Mutating a minibinder against Bacillus subtilis cysteine dioxygenase

Target sequence: MELYECIQDIFGGLKNPSVKDLATSLKQIPNAAKLSQPYIKEPDQYAYGRNAIYRNNELEIIVINIPPNKETTVHDHGQSIGCAMVLEGKLLNSIYRSTGEHAELSNSYFVHEGECLISTKGLIHKMSNPTSERMVSLHVYSPPLEDMTVFEEQKEVLENS

Starting binder, 71 residues: NILLRMARRYKEMMLRIMRKQLLEGVVRKEMEEMFREVREAAKTSRNVEEFRRKKRELHRKFIRAIRQYLV

Predicted starting complex, target first:
Amino acid sequence: MELYECIQDIFGGLKNPSVKDLATSLKQIPNAAKLSQPYIKEPDQYAYGRNAIYRNNELEIIVINIPPNKETTVHDHGQSIGCAMVLEGKLLNSIYRSTGEHAELSNSYFVHEGECLISTKGLIHKMSNPTSERMVSLHVYSPPLEDMTVFEEQKEVLENS
Amino acid sequence: NILLRMARRYKEMMLRIMRKQLLEGVVRKEMEEMFREVREAAKTSRNVEEFRRKKRELHRKFIRAIRQYLV
């Protein structure tokens, strides 16, 4: 069975899903790591690989590949909620609190293969891979991603002036 | 001119945010376009509120232009 067929069956009928619905749906994908292999992109023009593989009016689904020692920006997802399931490796999820254009780290935790991270509306986070092996994850966002805010981390406190 | 200083600080912040993400120059073109547009907004805005409104719109335009790289 091909990944796209699974996604259409599991996600195609969802309407106004909650973060719990999204996590439950991701975990229903049989052999998700194996089925996702053809859709994993290597980084080309950016720090990590990204392949948006499915979109309808309610949601979009993206395969992410973060190489060793790479990370995303600190960001939110605008009006969208999200859920990501780790398929290979492990992912360090770092949660932030906004202080304006800056964000202050609140907490970090690892997400392991088969586990999900949840992005509620307005949650600010960074995803990073501090390990020596690639991290591959399957993300779903509802509604599809549109307007995101990026934040500067609160580590500029050590600047020279 | 305070609005031009605000535009410059915004540019410096965005360069700091994006520097770890950019492996090639593809996004650089979109960023340079946004910086030019923000600088023009600083020159043409009558006050801080008008400039901030224009800057937010330009920032959103930039984010949409690079959406294929964001997660």

The site on the cysteine dioxygenase was a pocket and its surrounding loops. The binder's C-terminal tail reached into the pocket, placing V71 among target Y48, I64, M127, H139 and Y141. Helix 1 lay along target E71 to T73 and V150 to E152, the start of helix 2 covered target Q45 to A47, and helix 3 formed salt bridges with target E101 and D147. All structures and outcomes here were predicted by a structural model, and none was verified by experiment.

Step 1 changed M to F at position 13 in helix 1, where the methionine rested against target E101 and E152. Predicted binding was probably weaker, and the starting design remained the baseline. The mutant could not be placed reliably on the target, so no contacts were available to explain this.

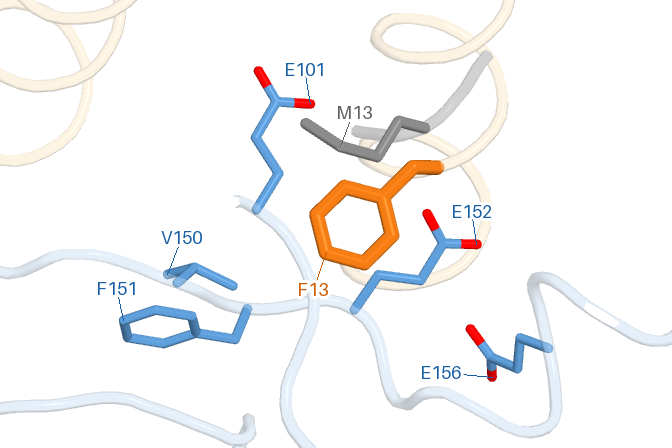
M to F at position 13, with the old side chain gray, the new one orange and target residues, including E101, F151 and E152, blue. These views use one predicted model apiece and draw its polar contacts as dashes; only those that persist from model to model count as bonds in the text.

Step 2 changed Q to G at position 68, a tail residue that only grazed target R50. Predicted binding became much stronger, and this design became the baseline. The glycine also just brushed R50. Elsewhere, binder V27 replaced M18 against target Y46, while binder K55 lost its salt bridge to target E101 and R67 its hydrogen bond to target L145. These shifts did not account for the gain, though glycine may have let the tail settle more easily.

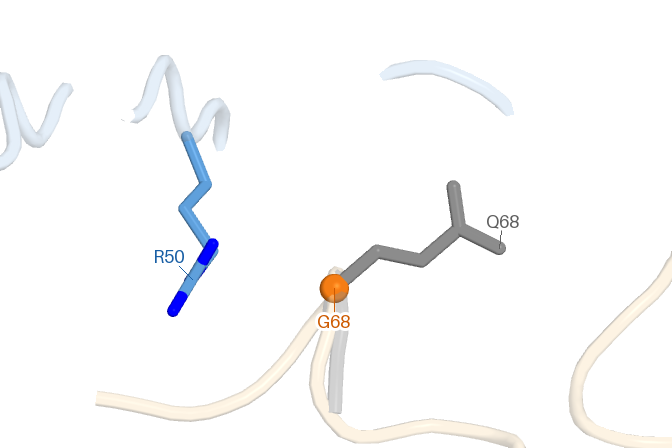
Q to G at position 68, beside target R50.

Step 3 changed Q to A at position 21, at the end of helix 1. The glutamine lay against target Y46, A47, T72 and T73 and hydrogen-bonded to the backbone of E71 and T72. The mutation was dropped, as predicted binding was much weaker. Alanine kept only the backbone-to-backbone hydrogen bond with target A47, and its methyl group was probably too short to bridge the two target loops.

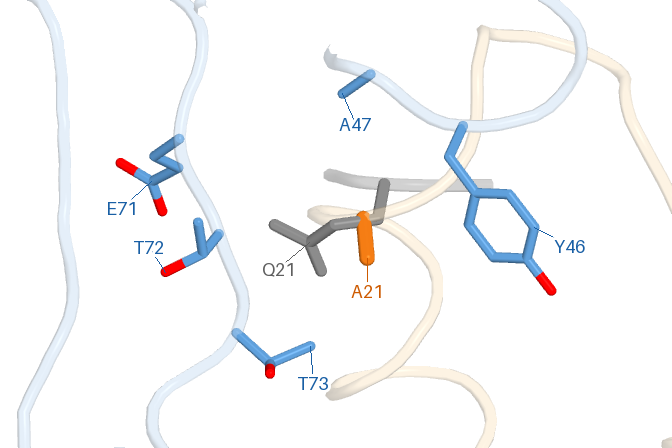
Q to A at position 21, with target Y46, A47 and E71 to T73.

Step 4 combined R to E at position 8, M to F at 13, Q to L at 21 and L to G at 22. Binder R8 and L22 had no lasting target contact, M13 touched target E101, and Q21 sat between the target's Y46 and T73 loops. Predicted binding was slightly stronger, and all four mutations were carried forward. F13 met target F151 and E152, while L21 touched target T73 and kept the backbone bond to A47. G22 skimmed target Q45 and Y46, and E8 stayed clear. No single mutation could be credited, but a phenylalanine that had probably hurt on its own was accommodated in this company.

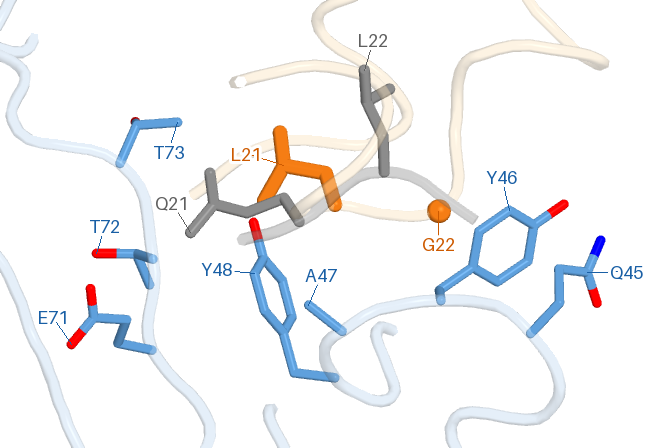
Q to L at position 21 and L to G at 22, with target Q45 to Y48 and E71 to T73.

Step 5 changed Y to I at position 69 in the tail. The tyrosine leaned on target Y46, and its backbone hydrogen-bonded to target Y48. Predicted binding was far weaker, and the baseline stood. No dependable bound arrangement emerged, perhaps because a short, branched side chain could not replace a flat ring against Y46.

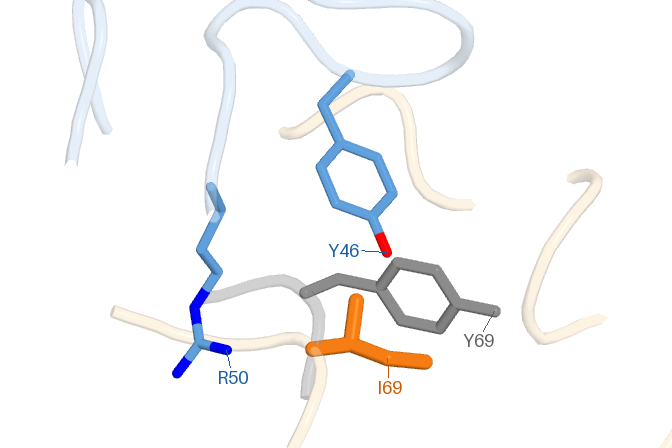
Y to I at position 69, near target Y46 and R50.

Step 6 changed V to F at position 27 in helix 2, which by then had no steady contact with the target. This gave stronger predicted binding and a new baseline. The phenylalanine made no steady contact either, but binder I17 gained packing against target T73 and V150, and binder K20 gained a hydrogen bond to the backbone of target T72. The benefit was presumably indirect, with the larger residue adjusting how helix 1 sat.

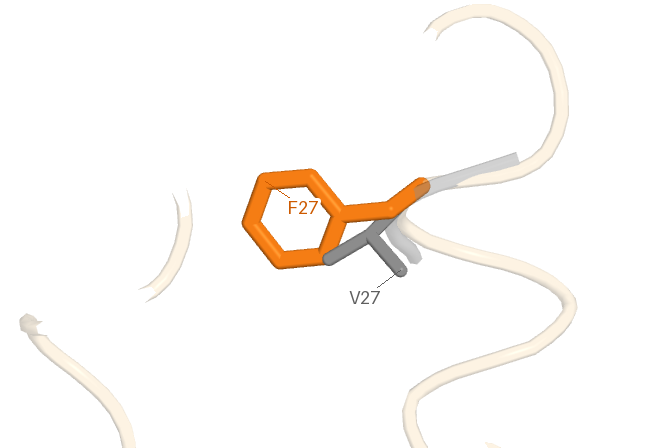
V to F at position 27, with no target residue close enough to draw.

Step 7 combined K to F at position 55, R to N at 64, L to Y at 70 and V to S at 71. K55 and R64 had formed salt bridges with target E101 and D147, L70 had touched target M148, and V71 had occupied the pocket. Predicted binding was much weaker, and the set was discarded. The model found no convincing placement. Removing positive charges and putting a small polar residue in a largely hydrophobic pocket were both plausible causes, but the effects could not be separated.

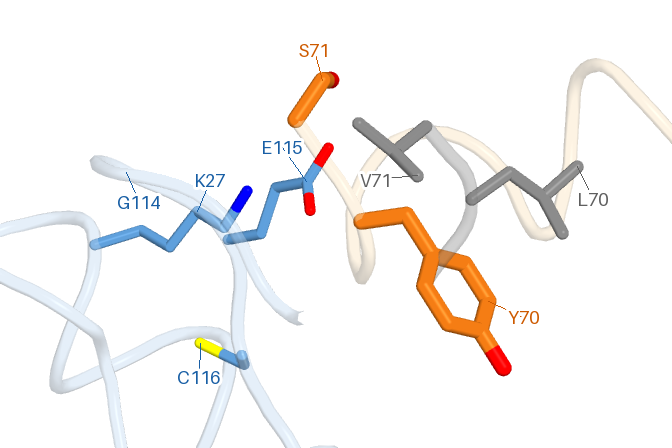
V to S at position 71 and L to Y at 70, with the old binder laid onto the new pose near target K27 and G114 to C116.

Step 8 changed V to I at position 71, where valine nestled among target Y48, I64, M127, H139 and Y141. Predicted binding weakened, so valine stayed. Isoleucine kept those neighbours and the backbone hydrogen bonds to target H77 and Y141, and also reached target I62 and T72. The added contacts may have reflected crowding in a pocket that valine already filled.

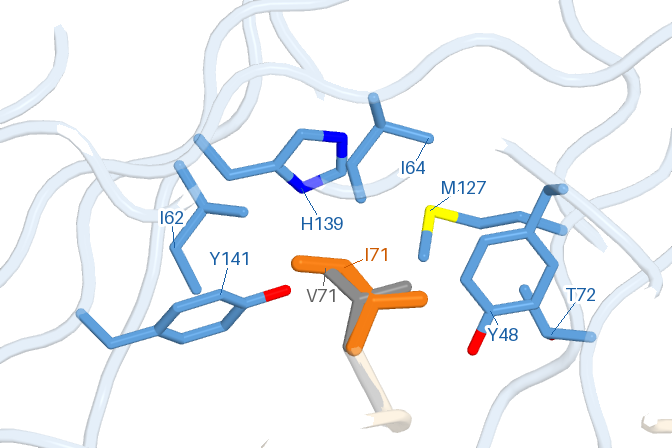
V to I at position 71, among target Y48, I62, I64, T72, M127, H139 and Y141.

Step 9 changed L to I at position 21, where leucine touched target T73 and shared a backbone bond with A47. The result was much weaker predicted binding, and leucine was retained. Isoleucine preserved both contacts, but binder I17 lost target V150 and binder K20 lost its bond to target T72. Branching next to the backbone may have disturbed the end of helix 1.

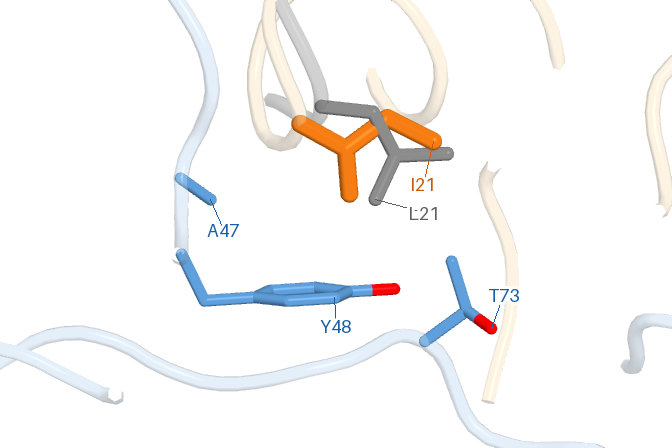
L to I at position 21, with target A47, Y48 and T73.

Step 10 changed G to E at position 68, whose backbone now hydrogen-bonded to target R50. Predicted binding was far weaker, and the mutation was rejected. Glutamate kept that bond but formed no salt bridge with R50, and neighbouring binder R67 lost its packing against target E146. A negative charge may have been unwelcome in a segment running past target E146 and D147.

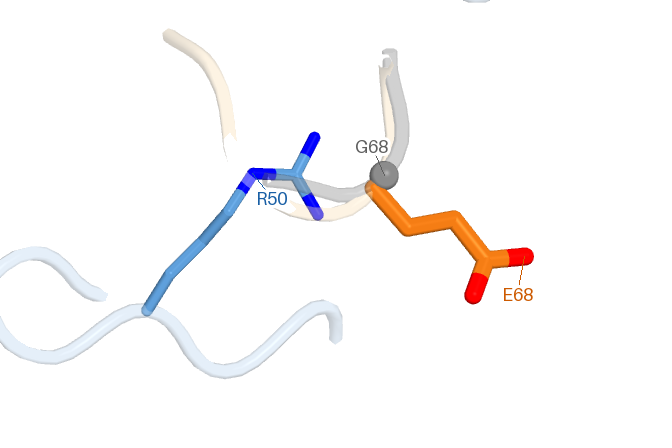
G to E at position 68, beside target R50.

Step 11 changed L to F at position 70, where the side chain lay on target M148 and the backbone bonded to target R50. The baseline was kept because predicted binding was much weaker. The mutant's position on the target was uncertain. A rigid ring may have been too bulky for the approach to the pocket.

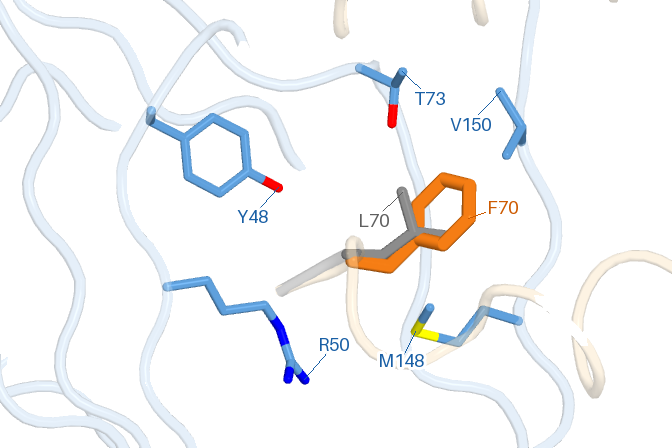
L to F at position 70, with target Y48, R50, T73, M148 and V150.

Step 12 combined L to E at position 4, L to Q at 21, R to K at 52 and G to R at 68. L4 had no regular target partner, L21 touched target T73, R52 paired with target E101, and G68 bonded to target R50. Predicted binding was about the same, and the baseline did not change. Q21 lay against target T72 and T73 and bonded to the backbone of E71, K52 scarcely reached target E101, R68 kept the backbone bond, and E4 made no steady contact. Glycine was therefore not indispensable at 68, although gains and losses within the set may have cancelled.

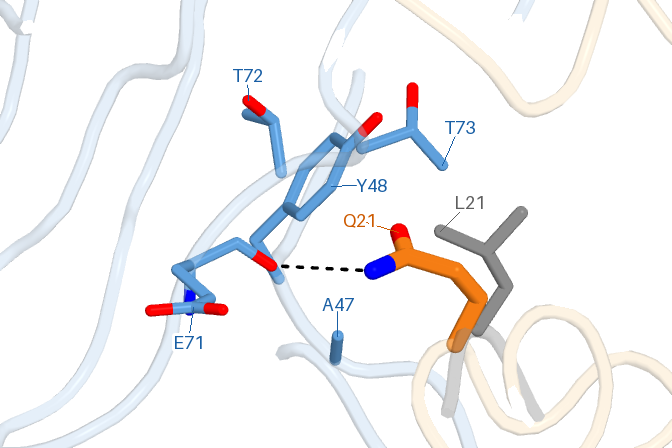
L to Q at position 21, with target A47, Y48 and E71 to T73.

Step 13 changed L to A at position 21, the leucine resting on target T73. Predicted binding was much weaker, and alanine was not adopted. No reliable complex was obtained. Together with step 3, this suggested that the position needed a side chain long enough to reach T73.

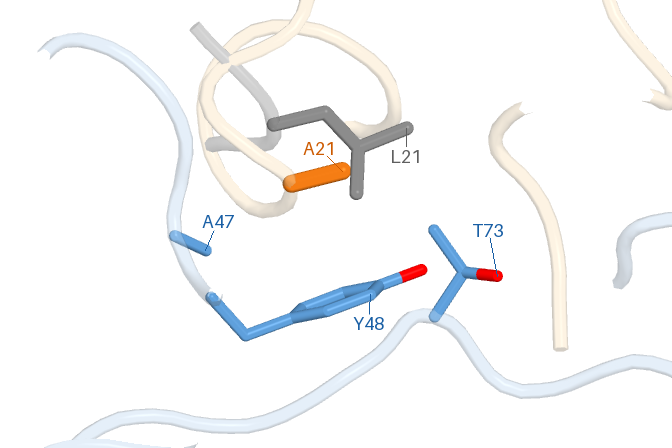
L to A at position 21, with target A47, Y48 and T73.

Step 14 combined L to Q at position 21, M to L at 34, A to L at 65 and G to E at 68. L21 contacted target A47 and T73, G68 bonded to target R50, and the other two had no persistent target contacts. Predicted binding came out far weaker, and none was kept. Q21 held both contacts and added a hydrogen bond to target Y48, E68 retained the backbone bond, and the new leucines stayed off the target. Helix 3 lost contacts with target E101, E146 and M148. Glutamate at 68 was the likeliest cause, having been harmful alone in step 10.

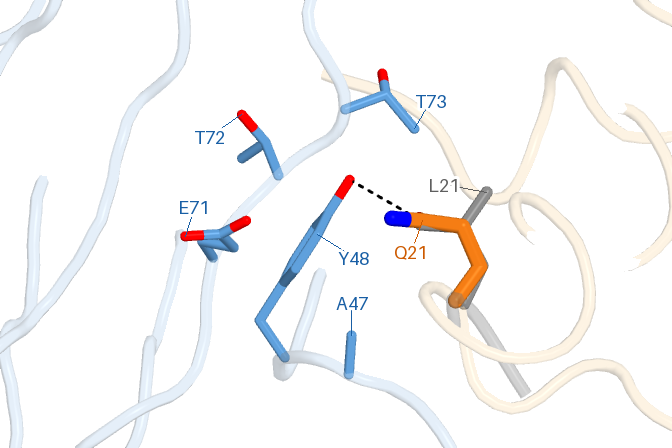
L to Q at position 21, near target A47, Y48, T72 and T73.

Step 15 changed R to K at position 28, a helix 2 residue without a stable target contact. Predicted binding was essentially unchanged, and arginine remained. Lysine also stayed off the target, so exchanging one positive residue for another here probably mattered little.

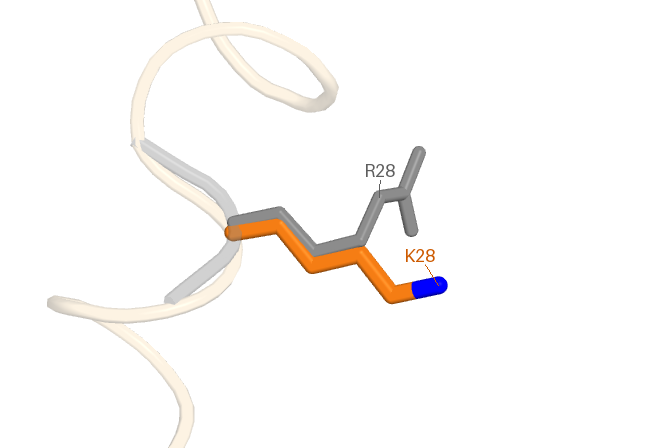
R to K at position 28, with no target residue within drawing range.

Step 16 changed H to Y at position 59 in helix 3. The histidine pressed against target V150 and hydrogen-bonded to its backbone. Much weaker predicted binding ruled the mutation out. The model could not settle on a bound position, possibly because the longer tyrosine could not make that bond in the same space.

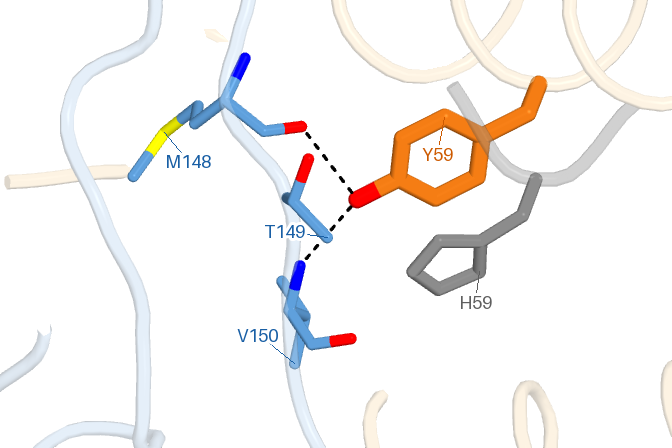
H to Y at position 59, with target M148, T149 and V150.

Step 17 changed R to M at position 16 in helix 1, where arginine formed a salt bridge with target E152. Predicted binding was weaker, and the baseline held. Methionine found no steady partner, so the missing charge pair was a likely reason.

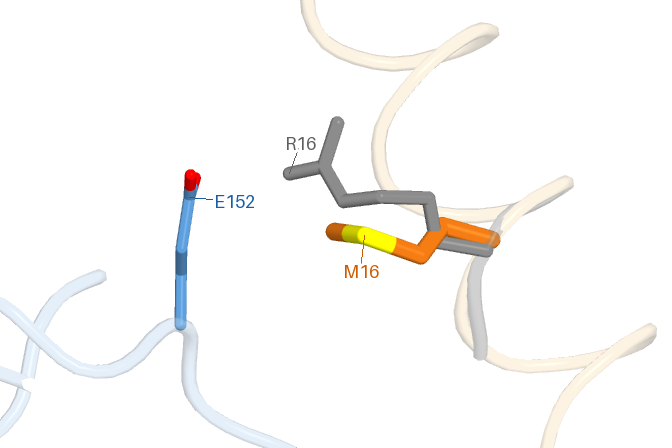
R to M at position 16, beside target E152.

Step 18 combined G to L at position 22, R to H at 56, R to W at 67 and G to Y at 68. G22 had skimmed target Q45 and Y46, and R56 had no lasting contact. R67 had touched target E146 and bonded to the backbone of L145, and the backbones of binder R67 and G68 both bonded to target R50. Predicted binding was far weaker, and the set was dropped. L22 now lay on target Y46, W67 on target L145 and E146, and Y68 on target R50 and A52, while H56 grazed target T149. However, binder R52 and H59 lost their hold on target E101 and V150. The added bulk may have displaced helix 3, though no single mutation could be blamed.

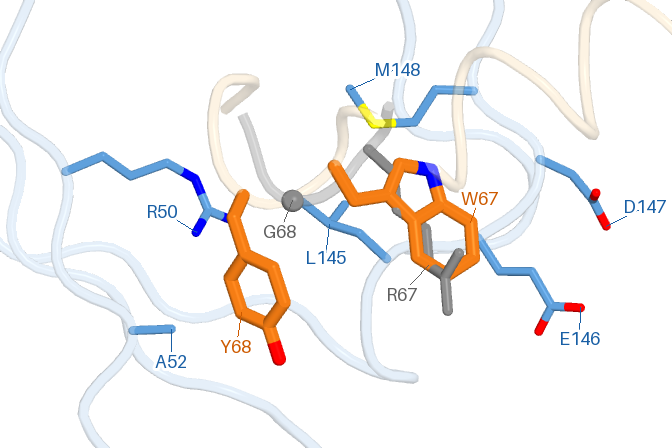
R to W at position 67 and G to Y at 68, with target R50, A52 and L145 to M148.

Step 19 changed R to K at position 64 in helix 3, where arginine touched target E146 and formed a salt bridge with D147. Predicted binding stayed level, and arginine was kept. Lysine paired with both acidic residues, suggesting that either positive side chain could serve.

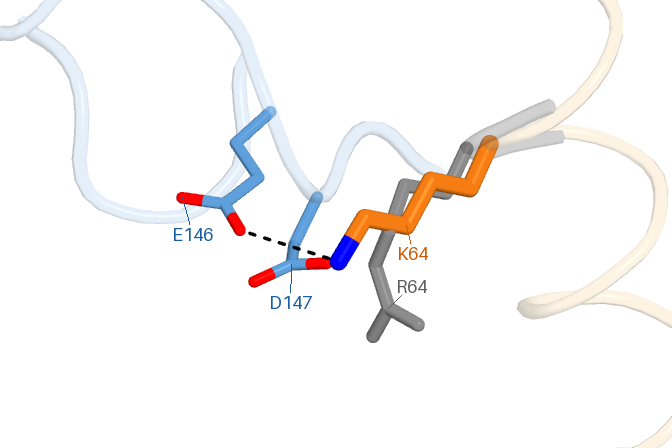
R to K at position 64, with target E146 and D147.

The best design was the baseline from step 6, with much stronger predicted binding than the start and a confidently modelled interface. Its new residues were E8, F13, L21, G22, F27 and G68.

Final binder: NILLRMAERYKEFMLRIMRKLGLEGVFRKEMEEMFREVREAAKTSRNVEEFRRKKRELHRKFIRAIRGYLV

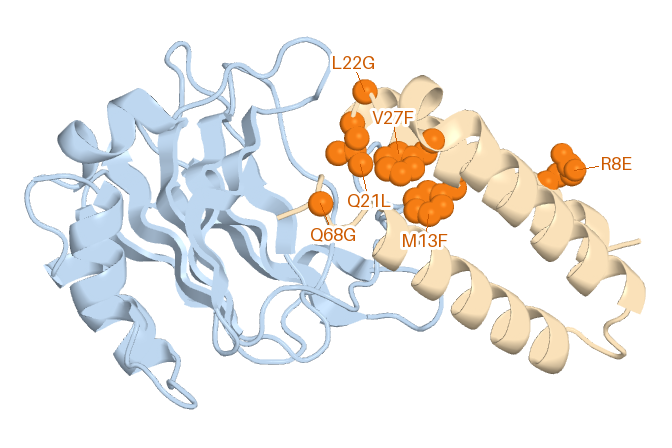
The whole final complex, with the target pale blue, the binder pale orange and side chains that differ from the start as orange spheres.

Against this target, the predictions favored a binder tail held by backbone hydrogen bonds to target Y48, R50, H77 and Y141, with closely fitted side chains: tyrosine at 69 against target Y46, leucine at 70 against target M148, and valine at 71 in the pocket. Isoleucine at 69 or 71 and phenylalanine at 70 were disfavored. At binder position 68, glycine gave the largest gain, arginine was tolerated within one combination, and glutamate was the residue to avoid.

Outside the pocket, the predictions favored leucine or glutamine at binder position 21, both long enough to reach target T73 and unbranched next to the backbone, over alanine or isoleucine. They preferred histidine to tyrosine at 59, against target V150, and positive side chains at 16 and 64, facing target E152 and D147. Phenylalanine at binder position 27 helped without steadily touching the target, whereas extra bulk in the tail could add contacts and still weaken predicted binding.